# Side-chain swaps in a minibinder against a fumarylacetoacetase-like protein

The target was a fumarylacetoacetase-like C-terminal domain-containing protein from Betaproteobacteria.

Target sequence: MTVASLPVAGTVYGVVMNDRVSVERLGAAAAEAPYKGAPKAPVLYIKPANTLVGEGAAVRLPAGEARVEVAATVGIVIGAPAARRTPADALETVAGYLLVADLSLPHASYYRPAIREKCFDSACPVAARVVPAAEAGSLARLTLRTAFDGLPVAERTLADLLRDVPQLIADVSEFMTLQTGDVLLVGVEYQSPQAAPGTQVHIAGGALGALTFSIAEETR

Starting binder: SEDEPEKRELEDGVYEFRHNGYVLIVASSPSPRSQESLLLAFELKNEPYSREGVREILEYARDVFEERGNDDVVEVLDRQLERLR

In silico complex, binder last:
């Protein structure tokens, strides 16, 4: 079995707090220090290379972990270097879209990304194919549907992003160049559903296809 | 900007760097197969972040980890610095 041919050539960046549902779920804490209201600029994190796994993979949780948060999201695949783009020209840099699961171990902190919880091996399953933008259509019409062992557990709209695709590229490319092959995730919902070892996860992404992976049974 | 860079450990292996209103969090993992994660976390301001401000905090963190001999972290930070050229 060959797992080396992933459709990710560059760095995978995630963005926190990029949808209205997550801001609402964060509640009063979003108004407190150190953040007084919604972030004024994108807050980024990296899904490092060790986290990337492909369609059908078995995700192995670190020893002692009984649950993993499964956040269905979409990655913007950068097809040309993006520096200081405006919303009007940002889509010229997009090769396509990739269905992604951004996994995180359970955590209480919401003031900053839970880096250790997001960086374990296999914490970022990605679908097999980058879908060209013309084929994908409008992401705002997309609903991601997550099922555990065939049972629906979550639906996530992409209609409520605080920064939509052009705006997100414009704002990020102001302070760094997104290189060809980089993947910029559009954000994850706060408090996404949690899976246990032995769970088969299926994420249906409409025009983006599907992503399936398992949370491996603990070795005894 | 006049503020001196600050570093503090948030938890074992997770460091917060602050400089000129920028916040960078870097984690190292005890797993031999894990790679360092990089977080660019931002102050709340009326204006967008600048490339120079991001470069400065990344360079400060890079110097800290280089002095500690954390070559894997330095490599990750260098890759991010290349995006600021």
């Amino acid at each position: 079995m060959t797992v080396a041919s992933l459709p990710v050539a560059g760095t995978v960046y995630g963005v926190v707090m990029n949808d209205r549902v997550s801001v609402e779920r964060l509640g009063a804490a979003a108004a407190e220090a150190p953040y007084k209201g919604a972030p004024k600029a994108p807050v980024l994190y990296i899904k490092p290379a060790n986290t990337l796994v492909g369609e059908g993979a078995a995700v192995r949780l670190p020893a002692g972990e009984a649950r993993v948060e499964v956040a269905a999201t979409v990655g913007i695949v950068i097809g040309a270097p993006a520096a200081r783009r405006t919303p009007a020209d940002a889509l010229e840099t997009v090769a396509g879209y990739l269905l992604v699961a951004d996994l995180s171990l359970p955590h209480a902190s919401y003031y900053r990304p839970a880096i250790r919880e997001k960086c374990f091996d296999s914490a970022c399953p990605v679908a097999a194919r980058v879908v060209p933008a013309a084929e994908a259509g409008s992401l705002a019409r997309l609903t991601l549907r997550t099922a555990f062992d065939g049972l629906p557990v979550a639906e996530r709209t992409l209609a409520d992003l605080l920064r939509d695709v052009p705006q997100l590229i414009a704002d990020v490319s102001e302070f760094m160049t997104l290189q060809t092959g980089d993947v910029l995730l559009v954000g994850v919902e706060y408090q996404s559903p949690q899976a246990a070892p032995g769970t088969q996860v299926h994420i249906a992404g409409g025009a983006l296809g599907a992503l399936t992976f398992s949370i491996a049974e603990e070795t005894r | 900007s006049e503020d001196e860079p600050e570093k503090r450990e948030l938890e074992d292996g997770v460091y917060e760097f602050r400089h000129n209103g920028y916040v960078l969090i870097v984690a190292s993992s005890p797993s031999p197969r894990s790679q360092e994660s990089l977080l660019l976390a931002f102050e709340l301001k009326n204006e967008p972040y600048s490339r120079e401000g991001v470069r400065e905090i990344l360079e400060y963190a890079r110097d800290v980890f280089e002095e500690r001999g954390n070559d894997d972290v330095v490599e990750v930070l260098d890759r991010q610095l290349e995006r600021l050229r």

All structures and binding effects described here were predicted by computer, not measured.

## Ser29 to Gln, Leu44 to Asp, Arg51 to Tyr

In the binder's loops, Ser29 grazed target Arg116 and Leu44 rested against target Tyr35 and Pro39. Arg51, in the binder's first helix, hydrogen-bonded around target Met176 but sat near the target's positive Arg84.

Predicted binding after these swaps was stronger, and this candidate became the parent sequence. Tyr51 lay against target Arg84 and Glu174 through Thr177, Gln29 hydrogen-bonded to target Arg116, and Asp44 met target Lys40. Tyrosine plausibly relieved repulsion while preserving hydrogen bonding, though its share was not isolated.

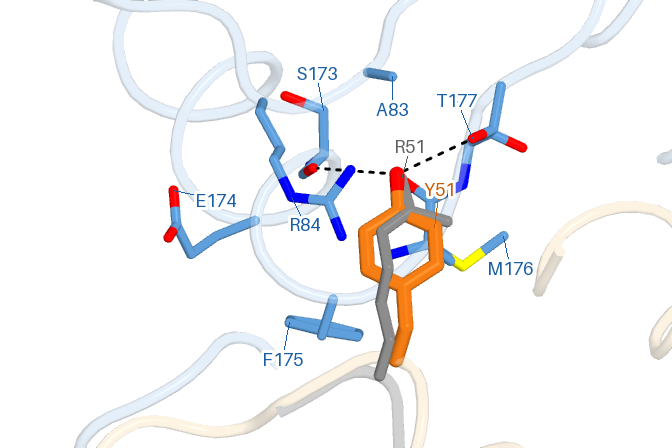
Arg51 to Tyr near target Arg84 and Phe175, with the old side chain gray, the new one orange and target residues blue. The close-ups each come from a single predicted structure, whose polar contacts are dashed; a bond that most other predictions lack is treated as absent in the text.

## Glu11 to Arg, Ile25 to Leu, Arg79 to Pro

Glu11, on the binder's first strand, formed a salt bridge with target Arg116, while binder Ile25 and Arg79 made only glancing contacts.

This variant was a weaker predicted binder than the parent sequence. Arg11 paired with target Glu117 but brought positive charge beside Arg116, and proline may have strained the binder's second helix.

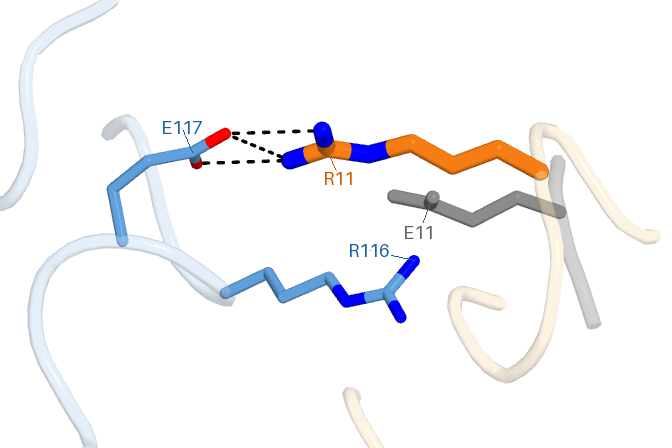
Glu11 to Arg beside target Arg116 and Glu117.

## Arg33 to Asn, Ser37 to Met, Asn46 to Gln, Tyr51 to Ala

Binder Tyr51 covered the target's Phe175 patch, and Ser37, on the fourth strand, touched target Pro48 and Cys119. The two loop residues were peripheral.

In the models, these swaps appeared to compromise binding severely. Met37 met target Ile46 instead, and Ala51 scarcely reached target Phe175. Losing the ring's broad contact probably mattered.

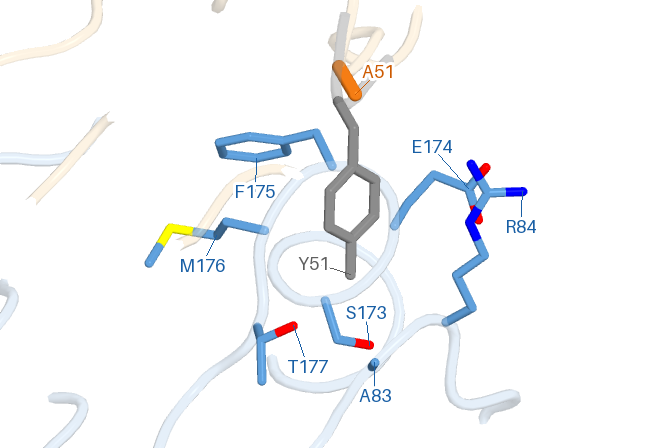
Tyr51 to Ala near target Phe175 and Met176.

## Leu40 to Asp, Phe42 to Lys, Arg83 to Tyr

On the binder's fourth strand, Leu40 paired backbones with target Leu44, and Phe42 touched target Phe175. Arg83, in the second helix, hydrogen-bonded to target Thr11 and Tyr13 and formed a salt bridge with Asp182.

Computed binding afterward was far weaker, and the binder could not be placed reliably. Charging a hydrophobic strand and removing a salt bridge were both plausible causes.

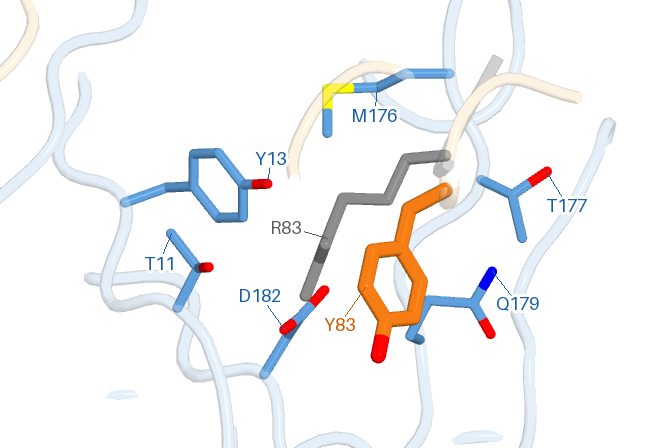
Arg83 to Tyr, overlaid on the parent pose, near target Tyr13 and Asp182.

## Asp12 to Pro, Ala27 to Leu, Leu39 to Ala, Arg83 to Lys

Binder loop residue Asp12 made a backbone hydrogen bond to target Arg116. Strand residues Ala27 and Leu39 both touched target Ile115, and Arg83 paired with target Asp182.

This variant was a stronger predicted binder and became the new parent sequence. Leu27 spanned target Ile115, Arg116 and Cys119, while Ala39 relinquished Ile115. Pro12 kept the backbone bond and Lys83 the salt bridge. Moving hydrophobic bulk between strands may have improved the fit, but no swap was tested alone.

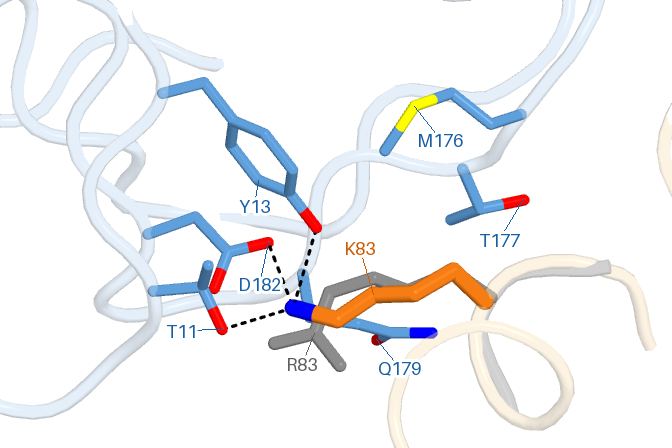
Arg83 to Lys near target Thr11, Tyr13 and Asp182.

## Gln35 to Met, Tyr51 to Leu, Lys83 to Gln, Leu84 to Ile

Binder loop residue Gln35 hydrogen-bonded to the backbone of target Asn50. Tyr51, Lys83 and Leu84 gathered around target Met176.

These swaps appeared to cut modelled binding sharply. Ile84 kept its contact, but Met35 lost the hydrogen bond, Gln83 lost the salt bridge, and Leu51 retained only target Phe175. The polar losses likely added up.

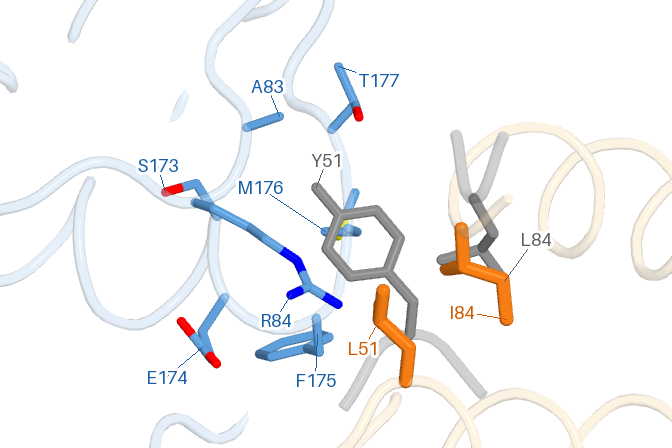
Tyr51 to Leu and Leu84 to Ile around target Phe175 and Met176.

## Leu40 to Ala, Tyr49 to Trp, Tyr51 to Gln, Lys83 to Arg

Binder Leu40 and Tyr51 both touched target Phe175, loop residue Tyr49 met target Lys40 and Ala41, and Lys83 paired with target Asp182.

Predicted binding after the swaps was much weaker. Trp49 reached target Pro42 and Phe175, and Arg83 kept the salt bridge. That apparently could not offset binder Ala40 and Gln51 largely withdrawing from the Phe175 patch.

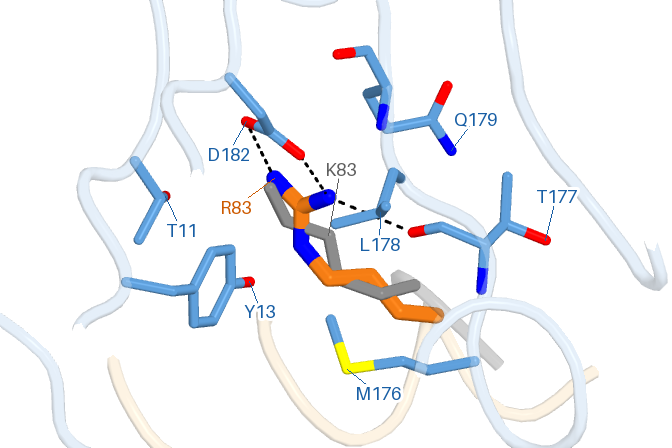
Lys83 to Arg near target Tyr13 and Asp182.

## Ile25 to Ala, Asp44 to Arg, Gln80 to Asn, Leu84 to Glu

Binder Ile25 touched target Arg112, and Asp44 met target Lys40. In the binder's second helix, Gln80 hydrogen-bonded to target Tyr13 and Leu84 leaned on target Met176.

This variant was predicted to bind far more weakly than the parent sequence, with no dependable arrangement to inspect. Arginine near lysine, or glutamate against methionine, could have been unfavorable.

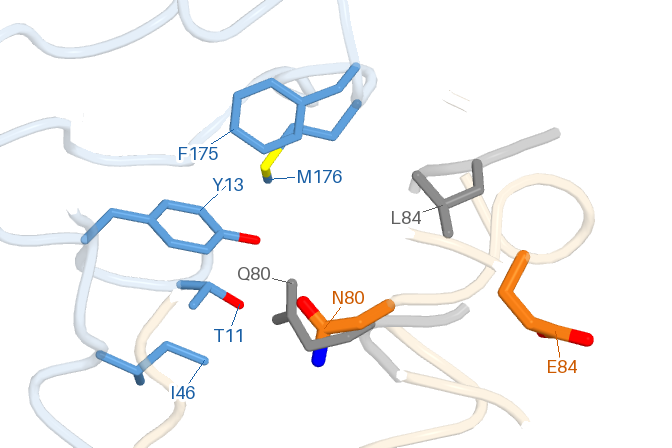
Gln80 to Asn and Leu84 to Glu near target Tyr13 and Met176.

## Leu27 to Ile, Gln35 to His, Asp44 to Ala, Arg85 to Tyr

Binder Leu27, Gln35 and Asp44 engaged target Cys119, Asn50 and Lys40, respectively. The terminal Arg85 grazed target Thr177.

By the calculations, these swaps appeared to damage binding greatly. The binder shifted, and Tyr85 gained contacts around target Arg84. Ile27 lost target Cys119, however, and binder His35 and Ala44 held no lasting contacts, which probably outweighed that gain.

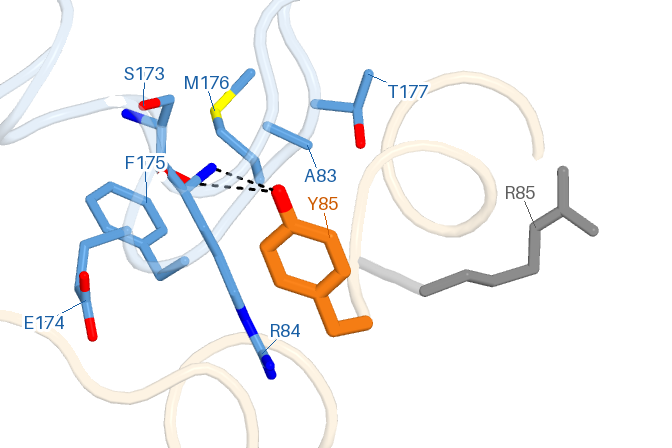
Arg85 to Tyr near target Arg84 and Met176, with the old binder overlaid on the new pose.

## Leu27 to Met, Gln35 to Phe, Gln80 to Lys

Binder Leu27 covered the target's Ile115 patch, while the two glutamines hydrogen-bonded to target Asn50 and Tyr13.

Expected binding afterward was far weaker. No trustworthy complex emerged, so loss of the glutamines' hydrogen bonds remained only a possible explanation.

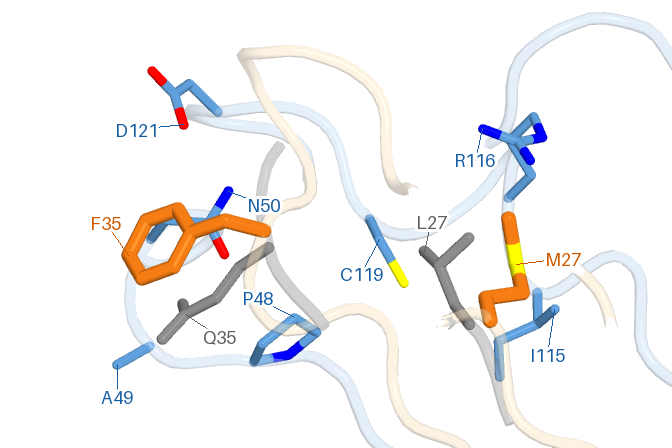
Gln35 to Phe and Leu27 to Met, overlaid on the parent pose, near target Asn50 and Ile115.

## Ile25 to Val, Leu27 to Gly, Gln35 to Arg, Tyr51 to Arg

On the binder's third strand, Ile25 and Leu27 touched target Arg112 and Ile115, respectively. Gln35 met target Asn50, and Tyr51 lay against target Arg84.

This variant was a much weaker predicted binder than the parent sequence. Val25 moved to target Ile115, while binder Gly27 and Arg35 made only faint contacts. Arg51 again faced target Arg84, so lost packing and renewed repulsion were likely contributors.

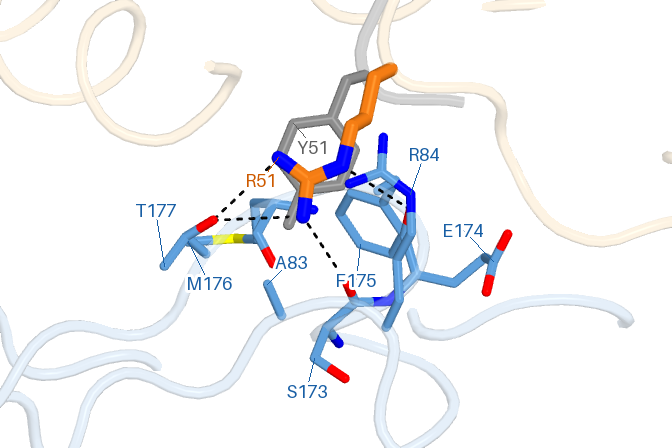
Tyr51 to Arg near target Arg84 and Phe175.

## Leu10 to Glu, Val54 to Trp, Gln80 to Leu

Binder Leu10, on the first strand, touched target Arg112, and Val54, in the first helix, touched target Phe175. Gln80 met target Tyr13 and Ile46.

The swaps appeared to impair computed binding heavily. Binder Glu10 and Trp54 only brushed their partners, and Leu80 kept target Ile46 but lost Tyr13. Leucine's side chain could not hydrogen-bond, and tryptophan may have been too bulky.

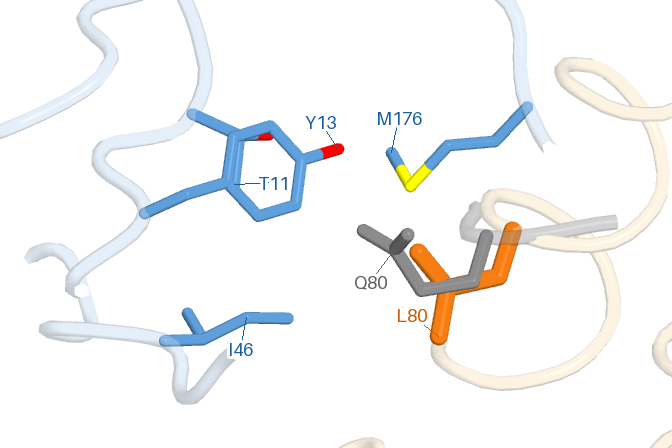
Gln80 to Leu near target Tyr13 and Ile46.

## Gln29 to Asn, Leu38 to Ile, Leu40 to Ala

Binder Gln29 made a backbone hydrogen bond to target Arg116. Leu38 and Leu40 paired the fourth strand with the backbone of target Ile46 and Leu44.

Predicted binding after these swaps was weaker. Those backbone bonds disappeared, although Ile38 still touched target Ile46. The original side chains may have held the strand in position for pairing.

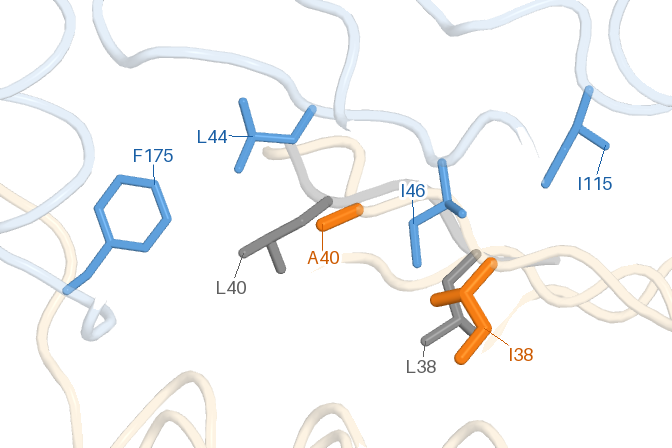
Leu38 to Ile and Leu40 to Ala beside target Leu44, Ile46 and Phe175.

## Glu36 to Asp, Leu38 to Phe, Asp44 to Phe

Binder Glu36 grazed target Pro48, Leu38 paired with target Ile46, and Asp44 touched target Lys40.

This variant was a weaker modelled binder than the parent sequence. Binder Asp36 and Phe44 made only marginal contacts. Phe38 touched target Ile46 without the backbone bond, again suggesting that leucine's shape suited strand pairing.

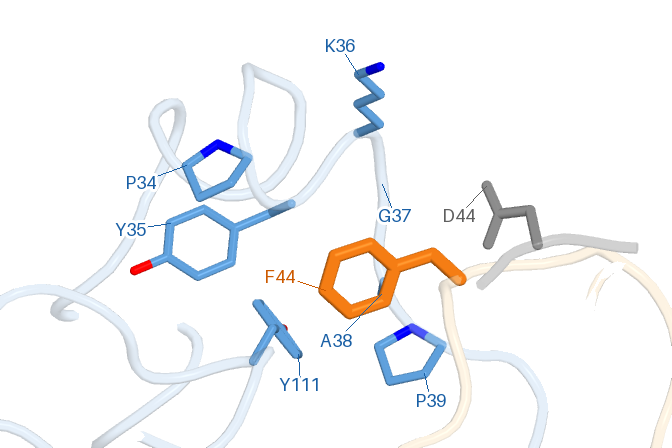
Asp44 to Phe near target Pro34 and Tyr35, with the old binder overlaid on the new pose.

## Asn20 to Gly, Gln35 to Lys, Ser37 to Arg, Lys83 to Leu

Binder Asn20 had no lasting target contact. Gln35 and Ser37 hydrogen-bonded to the target backbone near Pro48, and Lys83 paired with target Asp182.

In the models, the swaps appeared to undermine binding badly, leaving the binder's placement uncertain. Crowding near target Pro48 and removal of the salt bridge were possible reasons.

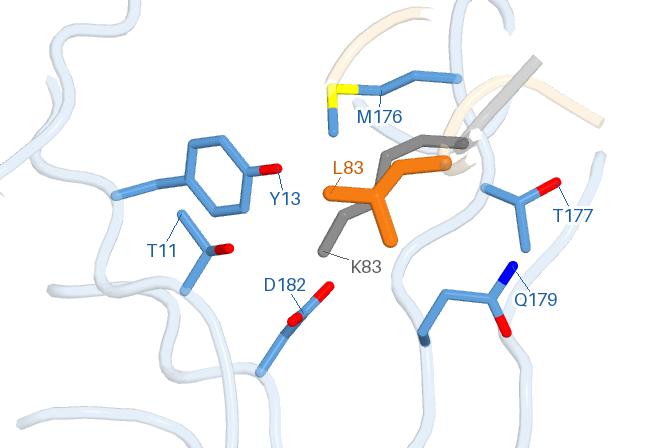
Lys83 to Leu, overlaid on the parent pose, near target Tyr13 and Asp182.

## Pro12 to Ala, Leu40 to Phe, Phe42 to Tyr, Tyr51 to His

Binder Pro12 made a backbone bond to target Arg116, while Leu40, Phe42 and Tyr51 surrounded target Phe175.

Computed binding afterward was weaker. Binder Ala12 and Phe40 kept their backbone bonds, but Phe40 and Tyr42 left target Phe175, and His51 only skimmed it. Retaining aromatic rings apparently did not ensure a fit.

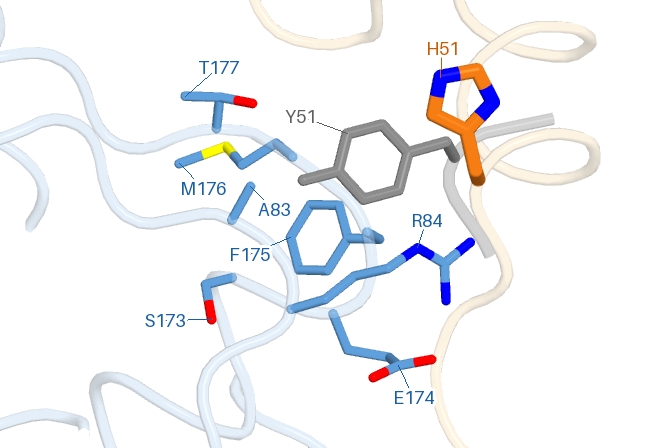
Tyr51 to His near target Arg84 and Phe175.

## Leu10 to Ile, Ala41 to Phe, Glu82 to Ile

Binder Leu10 touched target Arg112, fourth-strand Ala41 touched target Val43, and helical Glu82 grazed target Gln179.

This variant was about equal to the parent sequence in predicted binding and was not carried forward. Phe41 added target Tyr111, Arg112 and Pro113, while both new isoleucines made little or no contact. Gains and losses may have cancelled.

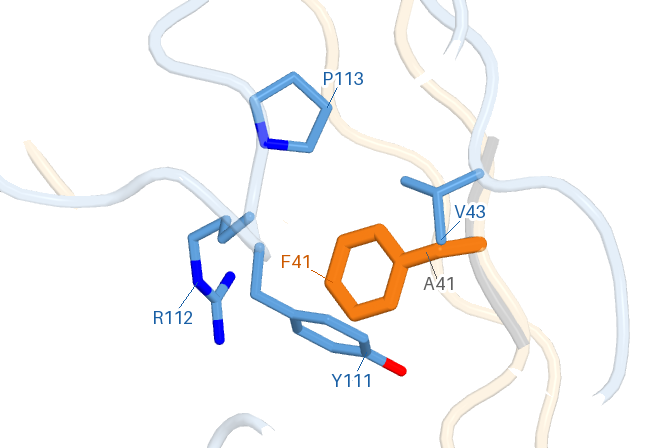
Ala41 to Phe near target Val43, Tyr111, Arg112 and Pro113.

## Glu36 to Asp, Ser37 to Asn, Leu40 to Phe

Binder Glu36 brushed target Pro48, Ser37 hydrogen-bonded to the backbone of target Ile46, and Leu40 touched target Phe175.

These swaps appeared to reduce predicted binding. Binder Asp36 disengaged and Asn37 preserved the hydrogen bond. Phe40 again traded target Phe175 for target Leu44, a possible cause of the decline.

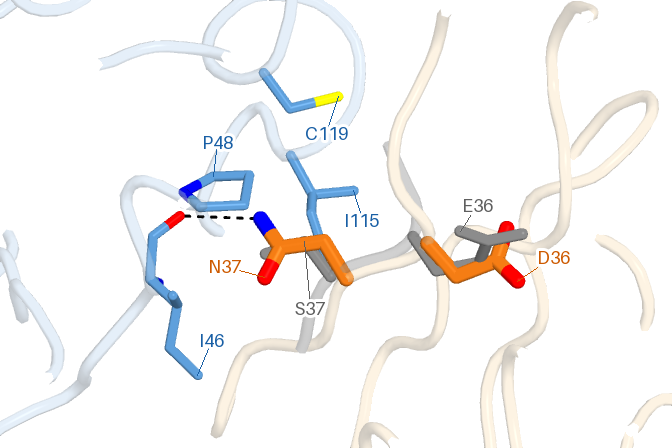
Ser37 to Asn and Glu36 to Asp near target Ile46 and Pro48.

## The final design and what the target favored

The best design was the fifth candidate, predicted to bind far better than the start. It carried Asp12 to Pro, Ala27 to Leu, Ser29 to Gln, Leu39 to Ala, Leu44 to Asp, Arg51 to Tyr and Arg83 to Lys.

Final binder: SEDEPEKRELEPGVYEFRHNGYVLIVLSQPSPRSQESLALAFEDKNEPYSYEGVREILEYARDVFEERGNDDVVEVLDRQLEKLR

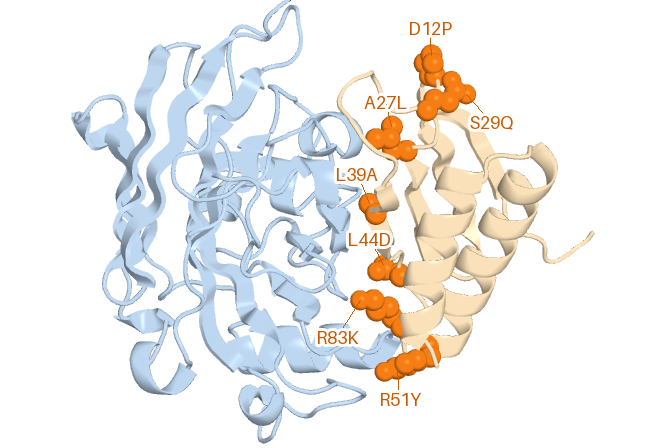
The final complex, with the target pale blue, the binder pale orange and side chains differing from the start as orange spheres.

Because swaps always came in groups, preferences at single positions remained inferences. The predictions favored leucines at binder positions 38 and 40, pairing a strand with target Ile46 and Leu44. Around target Phe175, they favored binder Phe42, Val54 and Tyr51, whose neutral ring also lay against target Arg84. Binder Leu27 and Leu84 supplied hydrophobic cover for target Ile115 and Met176.

The favored polar anchors were binder Gln35 and Gln80, hydrogen-bonding to target Asn50 and Tyr13, and lysine or arginine at binder position 83, facing target Asp182.

The predictions argued against positive charge beside target Arg84 or Arg116, charged residues in the binder's pairing strand, reshaping its Leu38 or Leu40, and shrinking binder positions 27 or 51.